The binder covers a helical surface of mitochondrial tetratricopeptide repeat protein 19 from Eupercaria fish, where leucines and valines lie among charged and polar side chains. The binder is a nanobody, and both chains are numbered sequentially, without an antibody numbering scheme. All structures and binding outcomes here are computed, not measured in a laboratory.

Target sequence: MSDLATVLDLRGLHAEALALVRRAVDLSRSAGHPDQHVLLGNMAGILLHTGRLEDSVRFYLEALGLARQAGDQEAVDQIHLGLQEVKKRDQERKEKEEAAQK

Starting nanobody: DVQLVESGGGLVQPGGSLRLSCAYSGSISDLSFMDWYRQAPGKERELVAGIFFLGGGFADSTNYADSVKGRFTISRDSAKNTVYLQMNSLKPEDTAVYYCNAQLYRGPPRSDYWGQGTQVTVSS

The two are predicted to dock like this:
């Protein structure tokens, strides 16, 4: 499920990738699967790449909570890198908006 | 370095309320956690509530243990360098030493700081 979503994202099929990842998260949540935070992190990454920064943050934060509970420090580190990139892009967007008002 | 000082603990009857404060020295960077843990006698220390400082115009993110959801609220006042834990509808099983913890983001690994704890006792 997650690998297919990654392939779809690379081909620019973001809407299909998001739907596929959402279904995988729902199935994982129902089954108590330990990879739930990985799937949410993948969804957040897709949203980041499409410029949907607020949505990306929501999924990164959910993934972060679950990664902490699982003791998965590697996932925590990757999520922090993603959040740093979200913050960088958000700052760039704000600077463009300020410049446009002049 | 960050120093953390808890206060607001005490003896309270079941159903009562307390507000714990965690005053911190210095600044807490974006992407840092501040958490409340508790430890009852003979039990392991457990996460009660956490607040994640995202910054950049994004709201802080909060999380709670299932046992306290709907009863406890974590919040912060950055002007006072303080994080709060509002505890309502207290039960005897909430009796514990409560600890404030900060995990500051400086890149992996995070820097980890603890307060000395404050006792909360819920008893009739």
């Amino acid at each position: 499920m997650s690998d297919l979503a990654t392939v779809l994202d690379l081909r620019g099929l973001h809407a299909e990738a998001l739907a596929l990842v959402r279904r995988a998260v729902d199935l994982s949540r129902s089954a108590g699967h330990p990879d739930q935070h990985v799937l949410l992190g993948n969804m957040a990454g897709i949203l980041l790449h499409t410029g949907r920064l607020e949505d990306s943050v929501r999924f990164y934060l959910e993934a972060l909570g679950l990664a902490r509970q699982a003791g998965d420090q590697e996932a925590v580190d990757q999520i922090h890198l993603g959040l740093q990139e979200v913050k960088k892009r958000d700052q760039e967007r704000k600077e463009k908006e300020e410049a446009a008002q002049k | 370095d960050v120093q953390l000082v808890e206060s607001g603990g005490g003896l309270v009857q079941p159903g009562g309320s307390l507000r714990l404060s965690c005053a911190y020295s210095g600044s807490i960077s974006d992407l840092s956690f501040m958490d409340w843990y508790r430890q009852a006698p003979g039990k392991e220390r457990e996460l009660v509530a956490g607040i994640f400082f995202l910054g950049g115009g994004f709201a802080d993110s909060t999380n709670y243990a299932d046992s306290v959801k709907g009863r406890f609220t974590i919040s912060r006042d950055s002007a006072k360098n303080t994080v709060y834990l509002q505890m309502n509808s207290l039960k005897p099983e909430d009796t514990a030493v409560y600890y404030c913890n900060a995990q500051l983001y400086r890149g992996p690994p995070r820097s980890d700081y603890w307060g000395q704890g404050t006792q909360v006792t819920v008893s009739s």

In the starting model, the nanobody's CDR1 loop reaches target L64, R68, Q84 and K87. CDR2 lies along a stretch that includes target V57, L61 and L83, while CDR3 meets target R68, D77, H80 and Q84. Each candidate is made from, and compared with, the best design so far, called the working design.

What happens when L31W puts a tryptophan into CDR1?

Result: Computed binding goes down. Binder L31 rests against target Q84, whereas the tryptophan reaches target V57, L83, V86 and K87. Although it touches more of the surface, target K87 loses its salt bridge with binder D30 and its hydrogen bond to the backbone of binder L54. The large ring may cost its neighbors more than it contributes, and leucine stays.

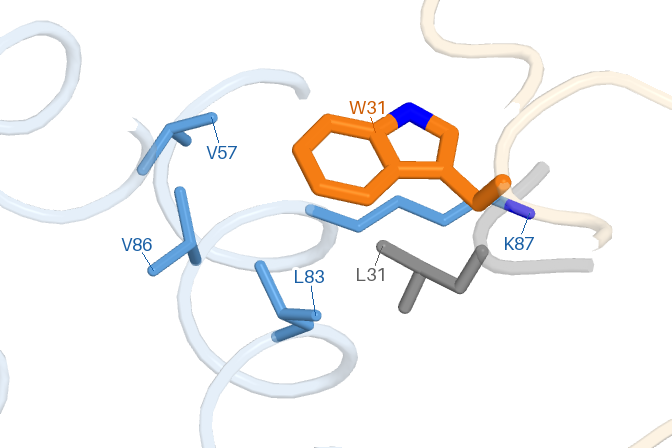
L31W near target V57, L83, V86 and K87, with the old side chain in gray, the new one in orange and target residues in blue. These views use one predicted model apiece and draw its polar contacts as dashes; the description keeps to bonds found in a majority of the models.

How does P108S+D112N, a pair of changes in CDR3, affect the complex?

Result: The pair is predicted to stabilize the complex and joins the working design. Binder P108 gives up its contact with target D77, and neither new residue touches the target steadily. The gains appear in CDR1, where L31 now meets target H80 and F33 reaches target V76. This suggests an indirect effect, which cannot be assigned to either change alone.

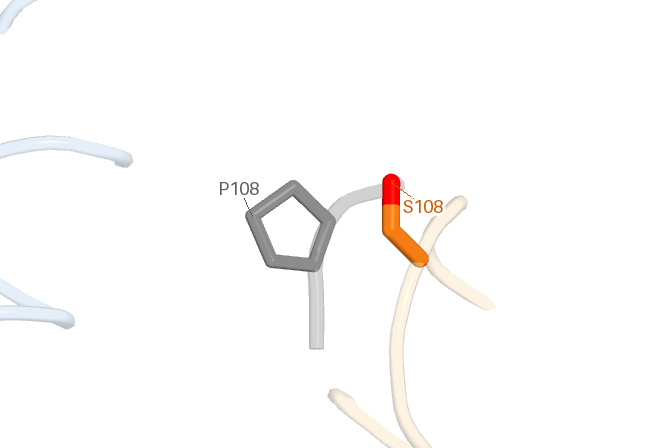
P108S, with no target residue close enough to be drawn.

What does a tyrosine in CDR1, L31Y, do?

Result: Computed binding drops sharply. Binder L31 now lies against target H80, Q84 and K87, with a backbone hydrogen bond to H80. Tyrosine only grazes K87, and binder F33 loses target V76. The rigid ring apparently cannot settle where the branched leucine does.

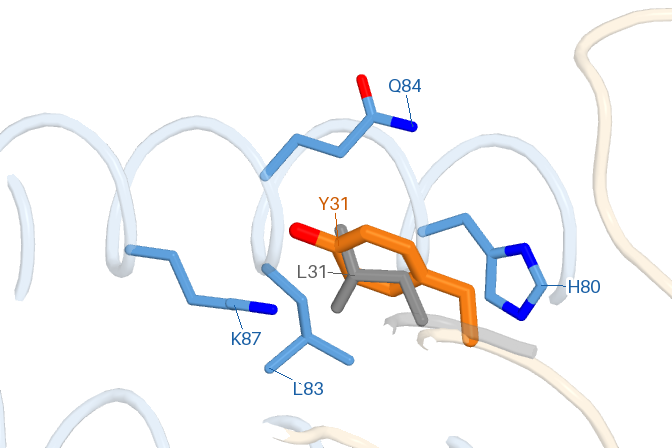
L31Y beside target H80, L83, Q84 and K87.

F33Y adds a hydroxyl to a CDR1 ring. Which way does the prediction move?

Result: The change is computed to be strongly unfavorable. The ring still meets target L64 and R68 but no longer V76, and binder L31 loses its hold on target H80. A polar hydroxyl is probably a poor match for the nonpolar surface around target L64 and V76.

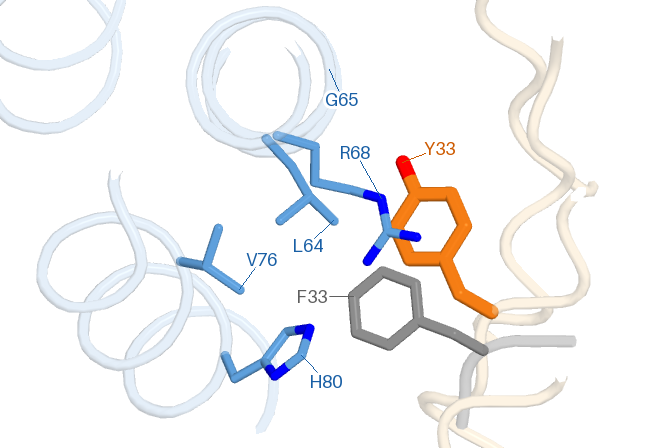
F33Y among target L64, G65, R68, V76 and H80.

Suppose D35W exchanges an acidic CDR1 residue for an aromatic one. What follows?

Result: This candidate is far less likely to bind, by the model. Binder D35 forms a salt bridge with target R68, which tryptophan cannot reproduce. The model finds no reliable placement for the candidate, so lost charge and added bulk both remain possible causes.

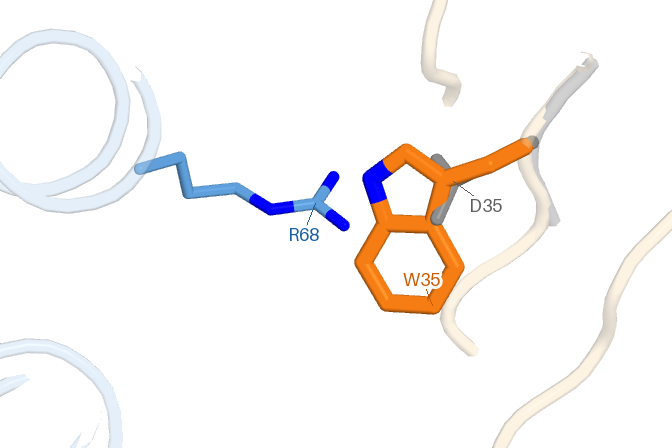
D35W next to target R68, with the variant laid onto the earlier design's pose.

How does L31N, with its small polar amide, compare with the leucine?

Result: Computed binding is essentially unchanged, and the working design keeps L31. Asparagine stays against target H80 and replaces packing on target Q84 and K87 with hydrogen bonds. Elsewhere, binder L54 gains target L83 while binder F52 loses target H80. These trades seem to balance, suggesting that position 31 need not be hydrophobic.

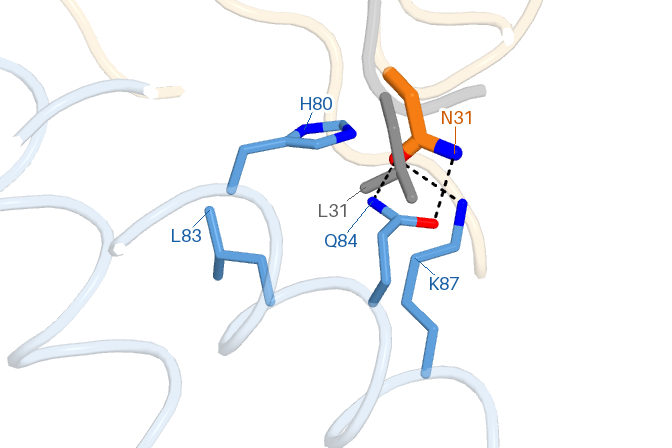
L31N with target H80, L83, Q84 and K87.

What is the effect of F52N+Y105G, which changes CDR2 and CDR3 together?

Result: The pair is predicted to destabilize the complex severely. Binder F52 sits among target L61, L64, H80 and L83, while binder Y105 leans on H80 and hydrogen bonds to target Q73 and D77. With both rings gone, the binding arrangement becomes uncertain. Lost packing is a likely reason, though the share of each change is unknown.

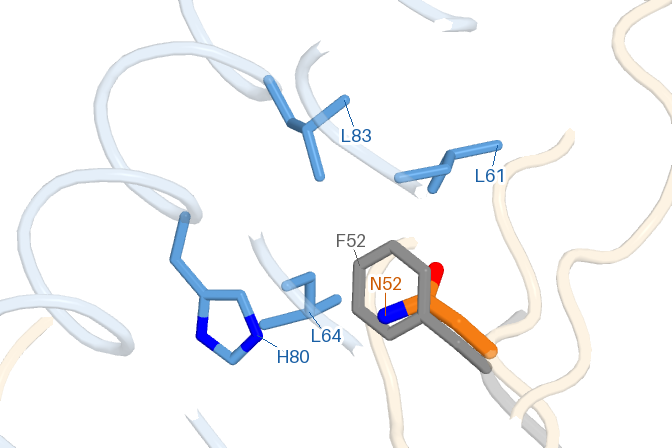
F52N amid target L61, L64, H80 and L83.

What if L31G removes the side chain at this CDR1 position altogether?

Result: Computed binding goes up, and G31 is carried forward. Glycine keeps the backbone hydrogen bond to target H80. The salt bridge from binder D30 to target K87 disappears, but in CDR2, L54 gains target L61 and L83, and F58 gains K87. Vacating this space may let CDR2 settle against the helices, which would also fit the poor predictions for tryptophan and tyrosine here.

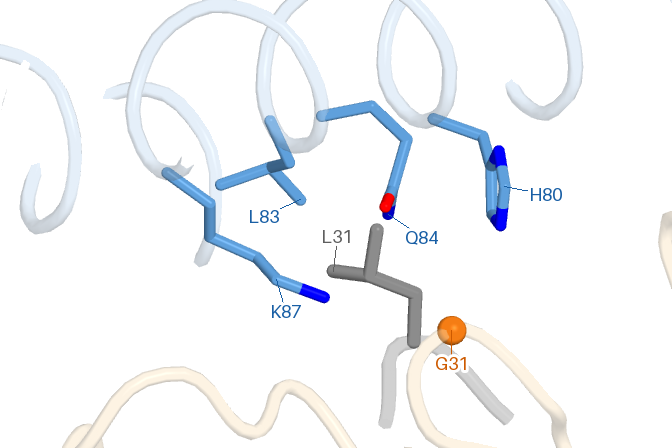
L31G alongside target H80, L83, Q84 and K87.

G31P+G56F replaces a glycine in each of CDR1 and CDR2. How does this candidate fare?

Result: It is much less likely to bind, by the model. In the working design, G31 bonds to target H80 through its backbone, and G56 only brushes target K87, D90 and K94. The candidate has no trustworthy pose to inspect. Proline restricts the backbone and phenylalanine adds bulk, so either could distort its loop.

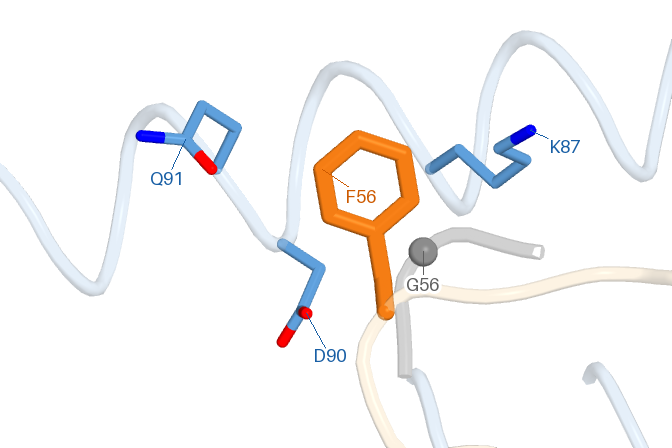
G56F near target K87, D90 and Q91.

What comes of S29D+F53I+F58Y, spread over CDR1 and CDR2?

Result: The combination is computed to be favorable, and all three changes enter the working design. Binder positions 29 and 53 have no lasting target contact before or after. At binder position 58, the ring stays against target V57 and K87, while its contact with target D90 becomes a hydrogen bond. A hydroxyl suits that carboxylate and is a plausible source of the gain, but no candidate tests it alone.

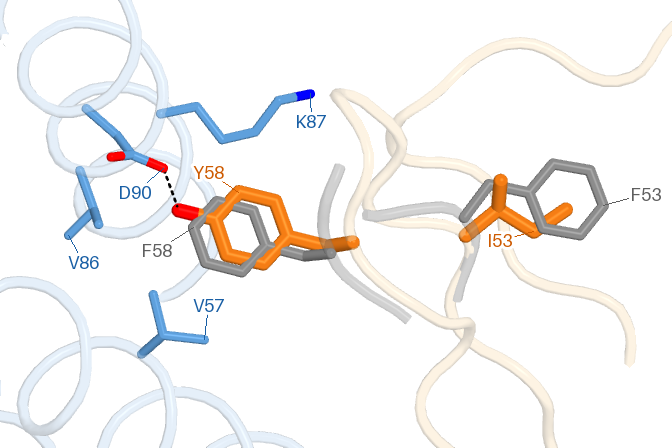
F58Y and F53I, shown with target V57, V86, K87 and D90.

Does P109S+S111T in CDR3 shift the prediction, and if so, which way?

Result: Computed binding stays about level, so the pair is not adopted. Neither position engages the target consistently, with either the old or the new side chains. That probably explains why these modest changes matter so little.

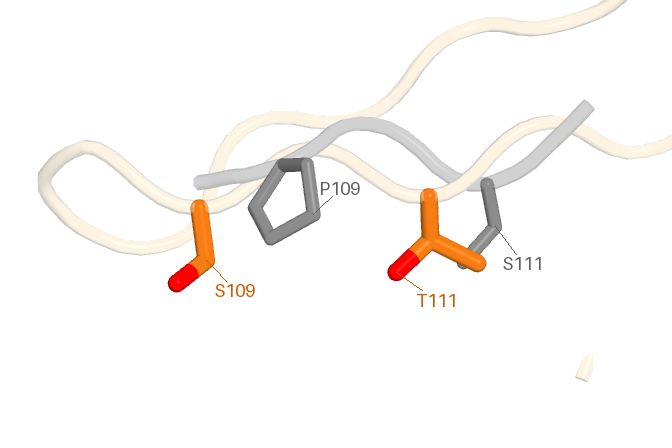
P109S and S111T, with no target residue near enough to appear.

D35G+G55E removes a negative charge from CDR1 and adds one to CDR2. What is the outcome?

Result: Computed binding falls steeply. Glycine cannot keep binder D35's salt bridge with target R68. Binder G55 lies at the edge of target K87, where a glutamate might find a partner, but the model cannot place this candidate with confidence. Together with D35W, this points to a need for the bridge to R68, although G55E may do harm of its own.

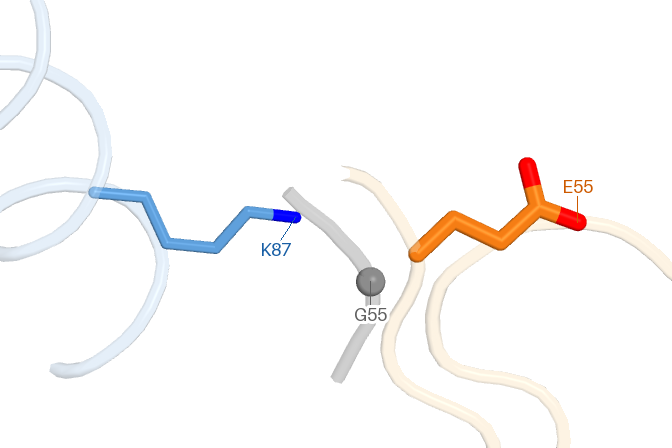
G55E near target K87, with the variant laid onto the earlier design's pose.

How does Y105L, an aliphatic side chain in place of a CDR3 ring, perform?

Result: It is predicted to destabilize the complex greatly. At this stage, binder Y105's steady contact is with target H80, and with leucine there is no dependable picture of the complex. A flat aromatic ring likely suits the histidine in a way that a branched side chain does not.

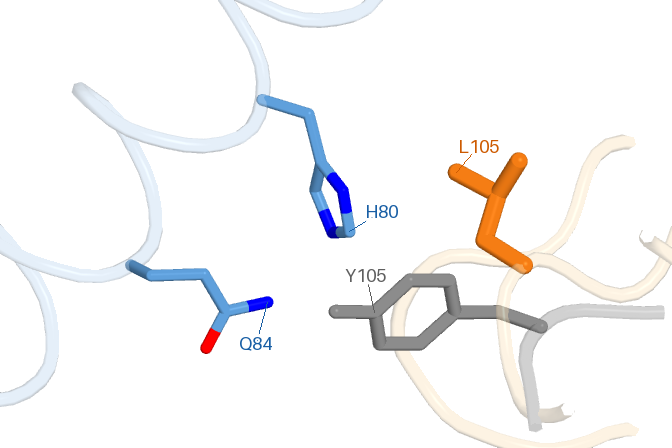
Y105L beside target H80 and Q84.

What happens with G31I+F52V+N112T, one change in each CDR?

Result: The set is computed to be highly unfavorable. Binder I31 picks up packing against target H80, L83, Q84 and K87. Binder V52 keeps target L61 and L64 but falls short of H80 and L83, and binder position 112 still has no steady contact. Shrinking F52 and refilling position 31 could each contribute, and this candidate cannot separate them.

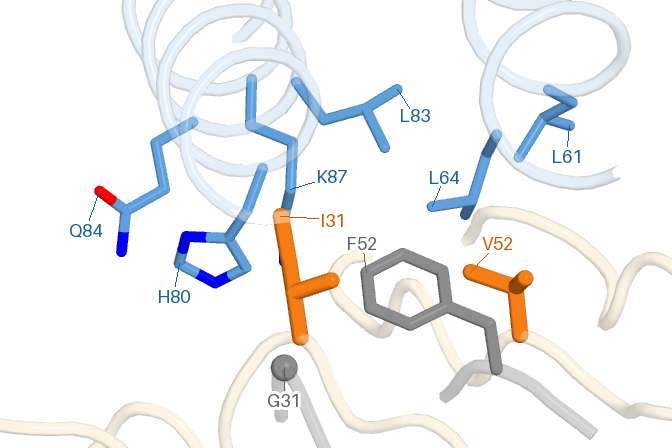
F52V and G31I among target L61, L64, H80, L83, Q84 and K87.

F33E places an acid in CDR1, close to target R68. What does the model make of it?

Result: Computed binding goes down by a wide margin. Glutamate does form a salt bridge with target R68, but the ring's contacts with target L64 and V76 vanish. New contacts from binder Y37, L47 and A65 to target R68 or Q69 do not compensate. As with F33Y, the position appears to need a nonpolar ring that reaches target V76.

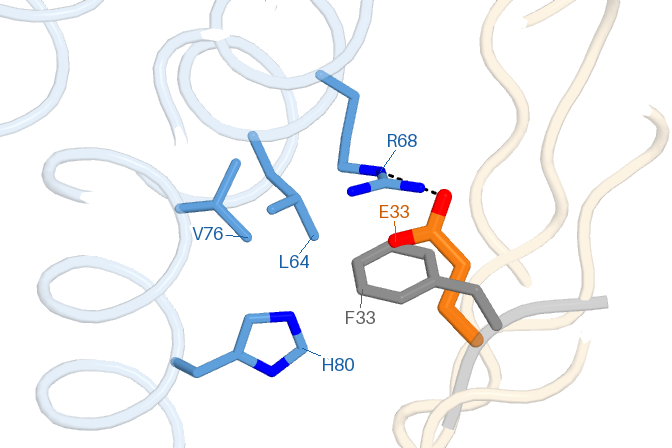
F33E with target L64, R68, V76 and H80.

What does G56I do by adding a branched side chain to CDR2?

Result: The candidate is less likely to bind, by the model, and G56 stays. Glycine touches target K87 only lightly, and isoleucine makes no steady contact, so the contacts do little to explain the decline. The loop may depend on glycine's backbone freedom.

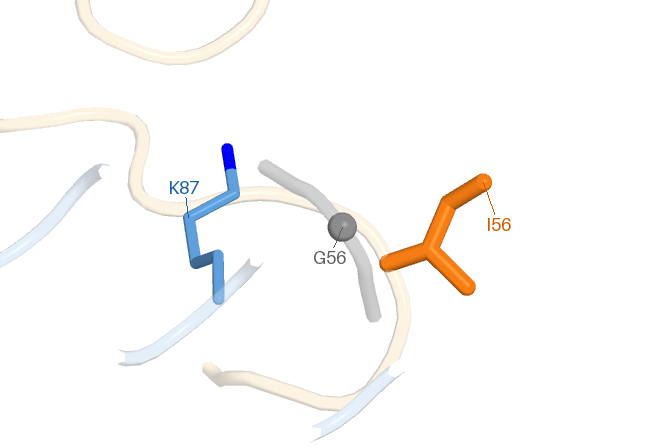
G56I near target K87.

The best design overall carries S29D+L31G+F53I+F58Y+P108S+D112N. By the model it is far more likely to bind than the starting nanobody, and its interface is predicted with confidence.

Final nanobody: DVQLVESGGGLVQPGGSLRLSCAYSGSIDDGSFMDWYRQAPGKERELVAGIFILGGGYADSTNYADSVKGRFTISRDSAKNTVYLQMNSLKPEDTAVYYCNAQLYRGSPRSNYWGQGTQVTVSS

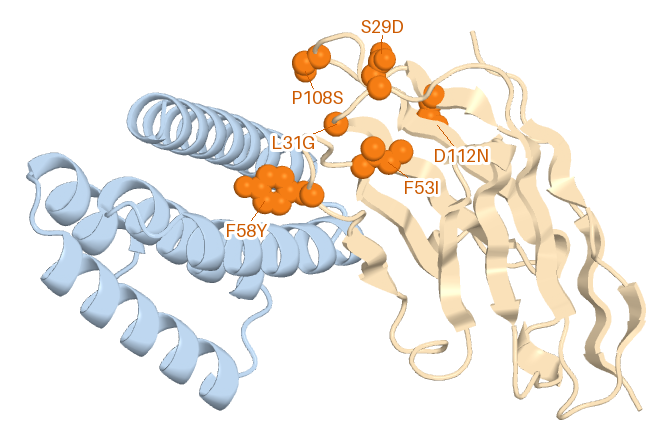
The whole final complex, with the target in pale blue, the binder in pale orange and side chains that differ from the start as orange spheres.

Against this target, the predictions favor a nonpolar aromatic center, with binder F33 on target L64, R68 and V76, and binder F52 on target L61, L64, H80 and L83. They also favor an acid at binder position 35 to pair with target R68, and an aromatic ring at binder position 105 against target H80. Around this center, binder L54 lies on target L83 and K87, binder Y58 combines packing on target V57 and K87 with a hydrogen bond to target D90, and binder R110 pairs with target D77.

Among the residues tried, glycine is computed to serve best at binder positions 31 and 56. The predictions argue against large rings at 31, bulk at 56, polar groups at 33, and replacing D35, F52 or Y105, though F52 is only ever changed alongside other residues. An added contact or salt bridge does not ensure better computed binding when existing interactions are lost to make it.